Scientist: The target is an ABM domain-containing protein from Pseudomonadota: MSDQVAFIVYLPAKPERFAETRERLLDVVHQMSAEPDFVNTWVHQLQDEPNTLVLYETWNCSKEDFIARHLSKPYRQQYEKLLPQLLASERRIEFLDVIESYPVRREV

The starting binder is a nanobody, numbered sequentially along its chain: QLQLVESGGGLVQAGGSLRLSCTASGSTGDMGWFRQGPGKEREFVAYINWDGTKKYYADSVKGRFTISRDNAKNTLYLQMNSLKSEDTAVYYCAAYDAELLRIYVWGKGTRVTVSS

Folding the sequences together gives this model.
């Protein structure tokens, strides 16, 4: 229940669809950021593959809870429907266990 | 192509019970139940992983609904007890691709109507 899941998502956009892919991704991330389970997301562009967007996401729920509850959110529907047309190849996802985070937050 | 067919919907009084089934045309991984009430967005109801060891429920149904599966029969179940009028909806089963974080097959739905 109080588990965390972290993962990296690679989105290799078609060159001609990169700007649209980025726009639609950021709209979904904005809406995700209002969810109670949301911790953070860093959105990146790969330097060596500039049409590839990369997200590092952390959520305050288990992997299975994320899969069960968050994949079907209404604000994802259009994005998920369009994604096969926007990407040059299938997205890739790497699930991560957090070993440690830096800097360590110090509450005085 | 994987197909999902729901059954067991119908009219039931408030406080009553109903059992939904979802038969898959082949093996499935993680599965879920969703519902769409009149004029509402489709919402999550319940989830079960591939071997049935992990289950999750929406807060609105927790304690009243039970998800289960029989993999020998390729069948997913939803036992719905203590039904309320707000449970009135079309109920859909779904199959998950957990590695790609997506739902890849939806059933056509079965209607549940809870009368007062």
């Amino acid at each position: 229940m109080s588990d965390q899941v972290a993962f990296i998502v690679y989105l290799p956009a078609k060159p001609e669809r990169f700007a649209e892919t980025r726009e639609r991704l950021l709209d979904v991330v904005h809406q995700m950021s209002a969810e109670p389970d949301f911790v953070n997301t860093w959105v990146h562009q790969l330097q060596d593959e500039p049409n590839t967007l990369v997200l590092y996401e952390t959520w305050n729920c288990s992997k299975e809870d994320f899969i069960a509850r968050h994949l079907s959110k209404p604000y994802r529907q259009q994005y998920e429907k369009l994604l096969p047309q926007l990407l040059a190849s299938e997205r890739r996802i790497e699930f991560l266990d957090v070993i440690e985070s830096y800097p360590v937050r110090r509450e005085v | 192509q994987l197909q999902l067919v729901e059954s067991g919907g119908g009219l039931v009084q408030a406080g009553g019970s109903l059992r939904l089934s979802c038969t898959a045309s082949g093996s499935t991984g993680d599965m879920g139940w969703f519902r769409q009430g009149p004029g509402k967005e489709r919402e999550f109801v319940a989830y079960i992983n591939w071997d049935g060891t992990k289950k999750y429920y929406a807060d609105s149904v927790k304690g009243r609904f039970t998800i289960s599966r029989d993999n020998a029969k390729n069948t997913l179940y939803l036992q719905m007890n203590s039904l309320k009028s707000e449970d009135t909806a079309v109920y859909y089963c779904a199959a998950y691709d957990a590695e790609l974080l997506r739902i890849y097959v939806w059933g056509k739905g079965t209607r549940v109507t809870v009368s007062s």

Colleague: Every structure and change in binding here is a prediction, not a measurement.

Scientist: Should I expect T53→S in the binder to leave binding intact, or change it?

Colleague: Leave it intact, by prediction. Neither threonine nor serine makes lasting contact with the target here, so the lost methyl group probably has little to do. The starting design remains the incumbent, our best so far.

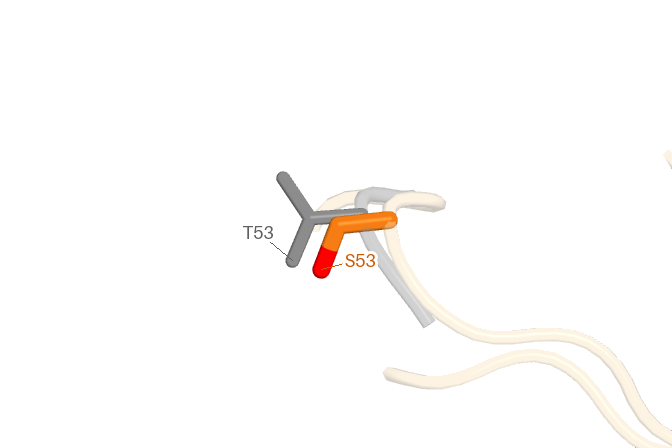
T53→S, with the old side chain gray and the new one orange; target residues, otherwise blue, are too distant to appear. Throughout, dashed lines are the polar contacts of just the one model drawn; the discussion ignores those that don't recur across predictions.

Scientist: Does Y96→F with E99→R reduce binding?

Colleague: Yes, predicted binding falls. In the incumbent, Y96 rests against target I67, while E99 grazes target K63, I93 and F95. The candidate cannot be placed reliably on the target, so contacts don't explain the loss or single out either replacement. Neither is kept.

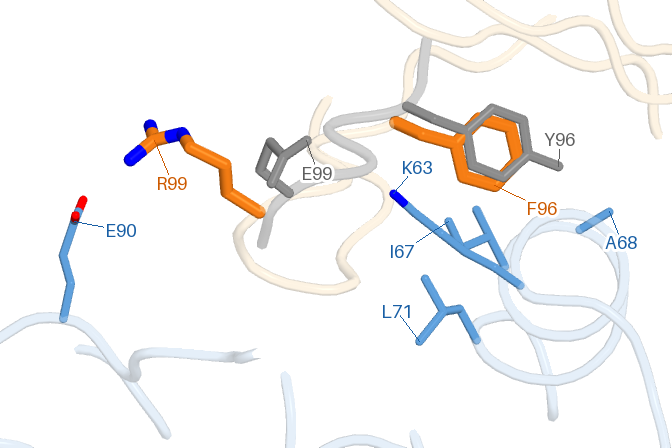
Y96→F and E99→R, with target K63, I67, A68, L71 and E90.

Scientist: How should the Y56→R candidate rank against the incumbent?

Colleague: Above it in predicted binding. The tyrosine hydrogen-bonds to target S62 and lies against E64, D65 and A68 on a target helix. Arginine keeps these contacts except E64 and adds a salt bridge to D65, so positive charge seems to suit this acidic patch. Binder Y47 also gains contact with target I67, and binder Y96 with target L71. R56 is carried forward.

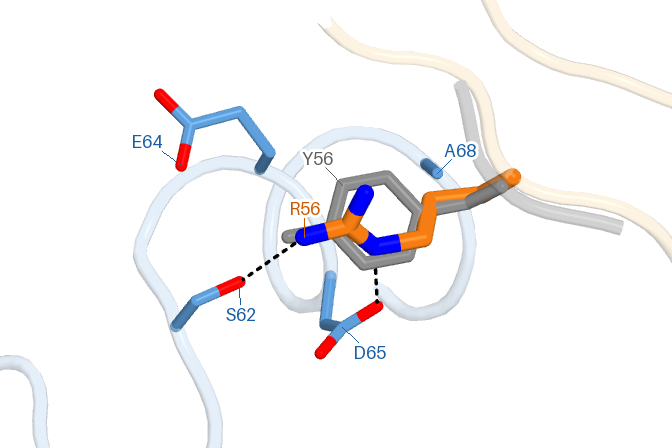
Y56→R, with target S62, E64, D65 and A68.

Scientist: Does W50→G with Y96→F strengthen the binder's hold?

Colleague: Yes, the modelled hold is stronger. Binder position 50 has no persistent contact either way, and F96, lacking tyrosine's hydroxyl, still meets the hydrophobic target residues I67 and L71. Binder E99 gains a salt bridge to target K63 and binder I103 reaches target L71, though R56 loses its hydrogen bond to target S62. The credit can't be divided, and both replacements join the incumbent.

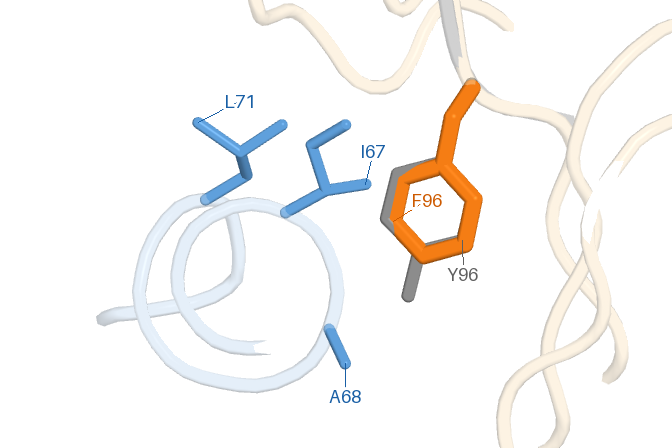
Y96→F, with target I67, A68 and L71.

Scientist: Does R56→Y with A98→S improve binding?

Colleague: No, it makes predicted binding much worse. Tyrosine recovers the hydrogen bond to target S62 and its packing on the helix, but gives up the salt bridge to target D65. Binder position 98 only skims the target either way, and binder F44 and Y57 lose target R69. The missing charge is a plausible cause, though this pair doesn't isolate it. The incumbent stays.

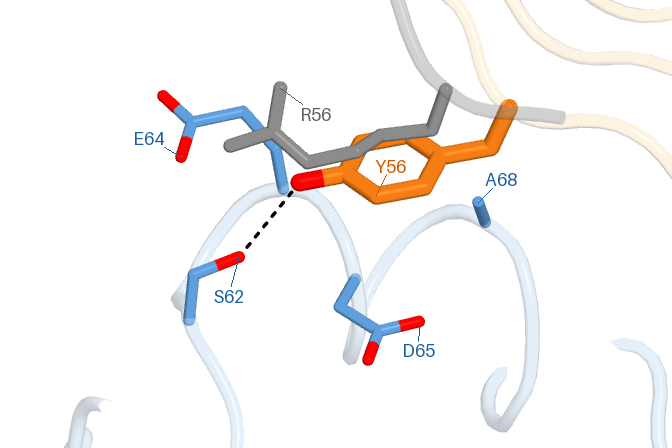
R56→Y, with target S62, E64, D65 and A68.

Scientist: Should I expect Y47→N with L100→E to preserve binding, or change it?

Colleague: Change it for the worse, the prediction says. Binder Y47 covers target E64, I67 and A68, whereas the small asparagine just brushes I67. Binder E100 keeps the backbone hydrogen bond to target R91, and trades leucine's packing against target E90 for a salt bridge to R91. Binder E41 also pairs with target K73, but binder K54 loses target E64 and binder F44 loses target R69. The new charge pairs apparently don't cover the losses, and both replacements are dropped.

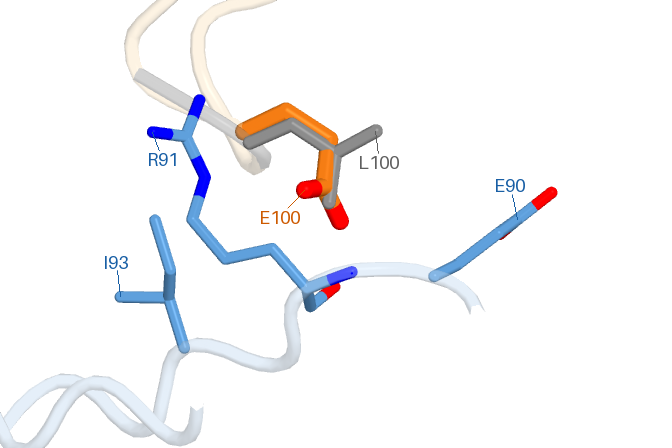
L100→E, with target E90, R91 and I93.

Scientist: Does K55→I reduce binding?

Colleague: No, predicted binding holds about steady. Although it sits between binder K54 and R56, which engage the acidic patch, position 55 makes no sustained contact as lysine or isoleucine. That may explain its tolerance. The incumbent keeps K55.

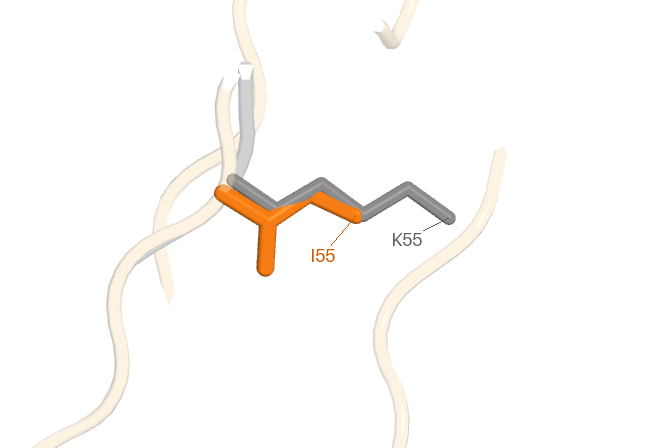
K55→I, with no target residue near enough to draw.

Scientist: Where does the D30→N candidate rank against the incumbent?

Colleague: Far below it in computed binding. The replacement removes a negative charge with little change in shape, and both side chains only graze target I67. Elsewhere, binder F44 and Y57 lose target R69, and binder E99 loses its salt bridge to target K63. The local contacts don't explain so large a drop, which may be indirect. D30 stays.

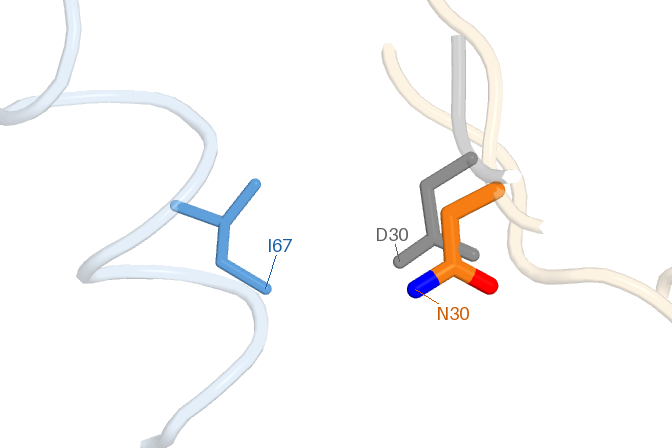
D30→N, with target I67.

Scientist: Does R56→Y alone strengthen the hold on the target?

Colleague: No, modelled binding gets much weaker. Tyrosine hydrogen-bonds to target S62 and lies against target E64 and D65, but the salt bridge to D65 disappears, and binder I103 leaves target L71. With this replacement isolated, the likely lesson is that a neutral ring and a hydrogen bond cannot stand in for arginine beside these carboxylates. R56 stays.

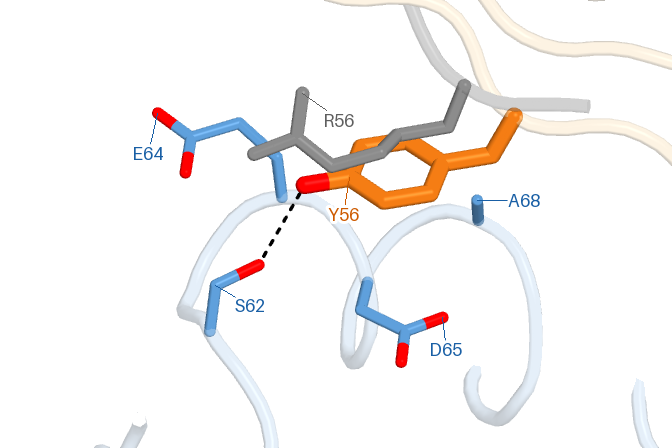
R56→Y, with target S62, E64, D65 and A68.

Scientist: Does F96→I with L101→I improve binding?

Colleague: No, it is expected to make binding worse. Binder L101 nestles among target F7, F66, I67, L71, I93 and F95, a hydrophobic pocket between helix and strands. I101 keeps the backbone hydrogen bond to target R91 but misses I67 and L71, and binder I96 also loses L71. Binder Y47 lets go of target A68, and binder F44 and Y57 of target R69. Isoleucine branches nearer the backbone and may fit less well at either site. Neither replacement is kept.

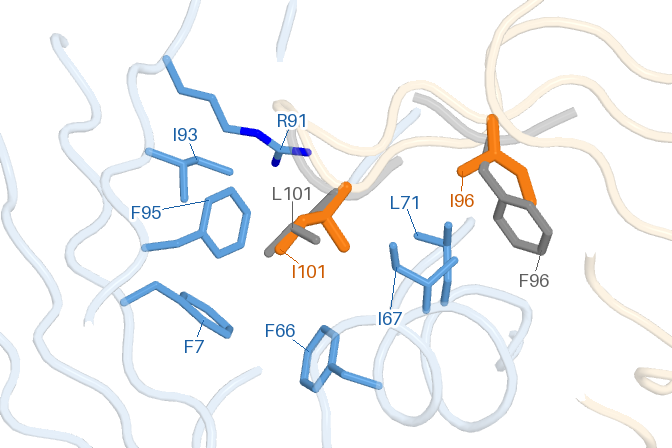
L101→I and F96→I, with target F7, F66, I67, L71, R91, I93 and F95.

Scientist: Should I expect Y47→L to leave binding as it is, or change it?

Colleague: Expect a change for the worse. Tyrosine spans target E64, I67 and A68, while leucine reaches only A68. Binder K54 also loses its packing against target E64, and binder F44 and Y57 lose target R69. Hydrophobic character alone seems insufficient here, and the ring's breadth may matter. Y47 stays.

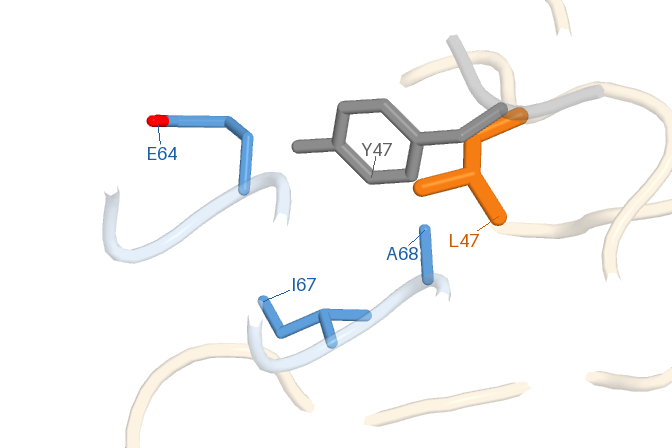
Y47→L, with target E64, I67 and A68.

Scientist: Does E99→K with Y104→L reduce binding?

Colleague: No, it increases predicted binding. Binder E99's salt bridge to target K63 goes, and the lysine only brushes target I93 and F95. Binder position 104 has no regular contact before or after, and binder L101 loses target L71. These contacts don't account for the gain, and neither replacement can claim it alone. Both enter the incumbent.

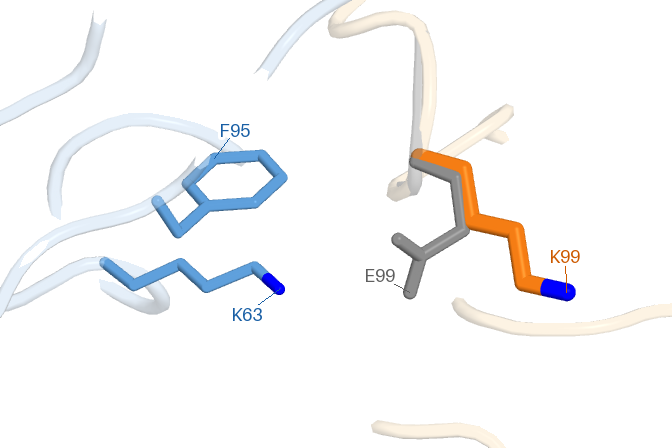
E99→K, with target K63 and F95.

Scientist: How should a candidate with D30→L and K54→L rank against that incumbent?

Colleague: Far below it, as predicted. Binder L30 now presses against target E64 and I67, where aspartate hardly touched I67. Binder L54 still meets E64 but cannot form lysine's salt bridge. Binder Y47 trades target I67 for packing and a hydrogen bond with target D65, while binder R56 loses its salt bridge to D65 and binder Y57 loses target R69. Putting nonpolar groups beside acidic ones while removing their partners is probably costly. Both replacements are dropped.

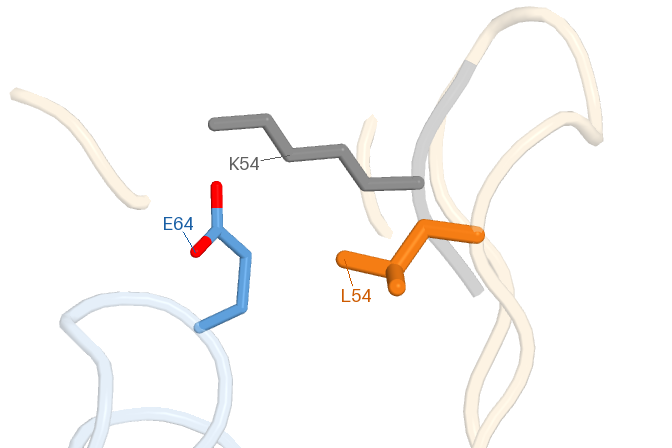
K54→L, with target E64.

Scientist: Does Y47→R with R56→K strengthen the binder's grip?

Colleague: No, the computed grip is far weaker, and the binder sits differently on the target. In the incumbent, Y47 covers target E64, I67 and A68, and R56 forms salt bridges with both target E64 and D65. Binder R47 and K56 instead both pair with E64, giving up the rest. Extra positive charge apparently isn't enough without suitable shape and reach. The incumbent stands.

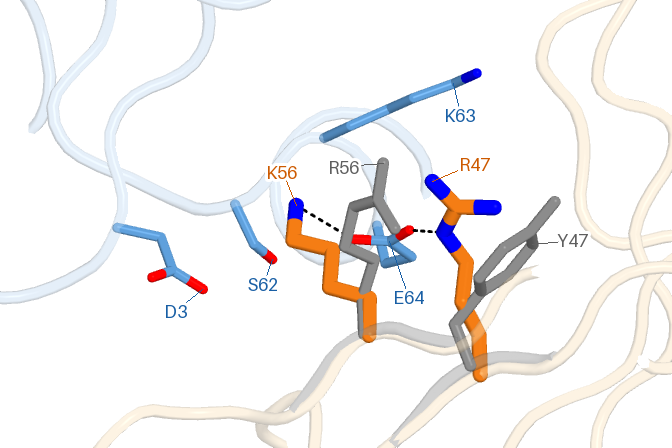
R56→K and Y47→R, with the old binder laid onto the new pose beside target D3, S62, K63 and E64.

Scientist: Does Y47→W with I103→Y improve binding?

Colleague: No, predicted binding is much worse. Tryptophan keeps target E64 and A68 but loses I67. Binder Y103 retains isoleucine's contacts with target L71 and S72 and adds a hydrogen bond to the backbone of target I67. Binder F96 gains target L71, yet binder L101 loses target F7, F66 and I67. One or both larger rings may ease that leucine out of its pocket. Neither is kept.

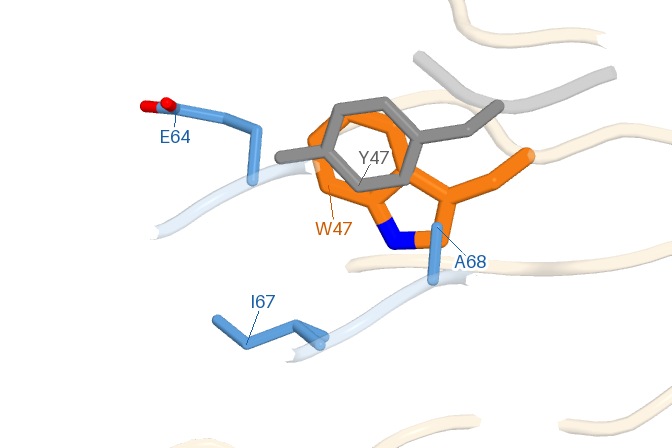
Y47→W, with target E64, I67 and A68.

Scientist: Should I expect R56→Y with F96→Y to leave binding intact, or change it?

Colleague: Change it, much for the worse, by prediction. Binder Y56 hydrogen-bonds to target S62 and lies against target E64 and D65, but forfeits arginine's salt bridges to them. Binder Y96 keeps target I67 and adds packing against target A68 and a hydrogen bond to its backbone. Binder L101 regains target L71, while binder Y47 loses target I67 and binder Y57 loses target R69. The drop fits the earlier cost of R56→Y alone, leaving the share of F96→Y unknown. The incumbent stays.

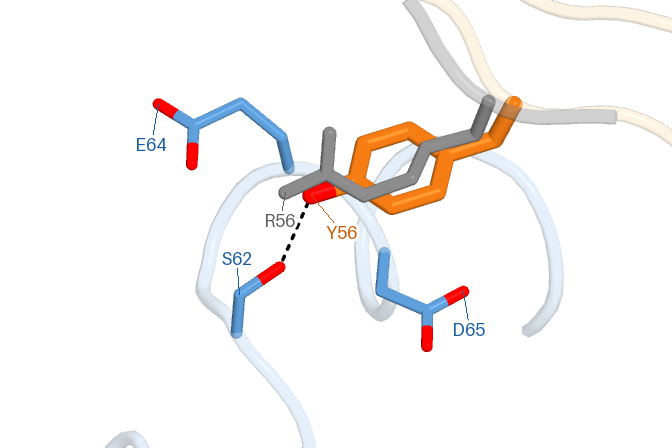
R56→Y, with target S62, E64 and D65.

Scientist: Which design comes out best overall?

Colleague: The one carrying W50→G, Y56→R, Y96→F, E99→K and Y104→L. Its interface is modelled with confidence, and it is predicted to bind far better than the start. Its sequence is: QLQLVESGGGLVQAGGSLRLSCTASGSTGDMGWFRQGPGKEREFVAYINGDGTKKRYADSVKGRFTISRDNAKNTLYLQMNSLKSEDTAVYYCAAFDAKLLRILVWGKGTRVTVSS

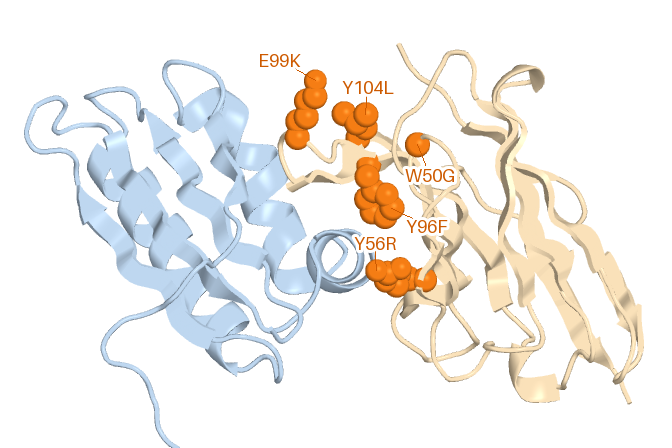
The final complex, with the target pale blue, the binder pale orange and side chains that differ from the start as orange spheres.

Scientist: What does this target want from a binder?

Colleague: The predictions favor positive side chains facing target E64 and D65: arginine at binder position 56, the best-supported choice, with lysine at 54. They favor tyrosine at binder 47 across the same helix, and leucine at binder 101 in the pocket of target F7, F66, I67, I93 and F95.

Around that core, nonpolar binder residues supply packing: F96 against target I67, F44 against target A68 and R69, I103 against target L71 and S72, and F34 and W106 against S72. Binder R102 forms a salt bridge with target E90. Backbone hydrogen bonds link binder L100 and L101 to target R91, and binder Y57 to target R69.

On the binder, the predictions argue against tyrosine at 56, leucine at 47 and asparagine in place of D30, despite that residue's slight contact. Less certainly, because they come in pairs, they disfavor removing the charge at 54, isoleucines at 96 and 101, and larger rings at 47 and 103. They favor preserving the core over adding a hydrogen bond or salt bridge at its expense.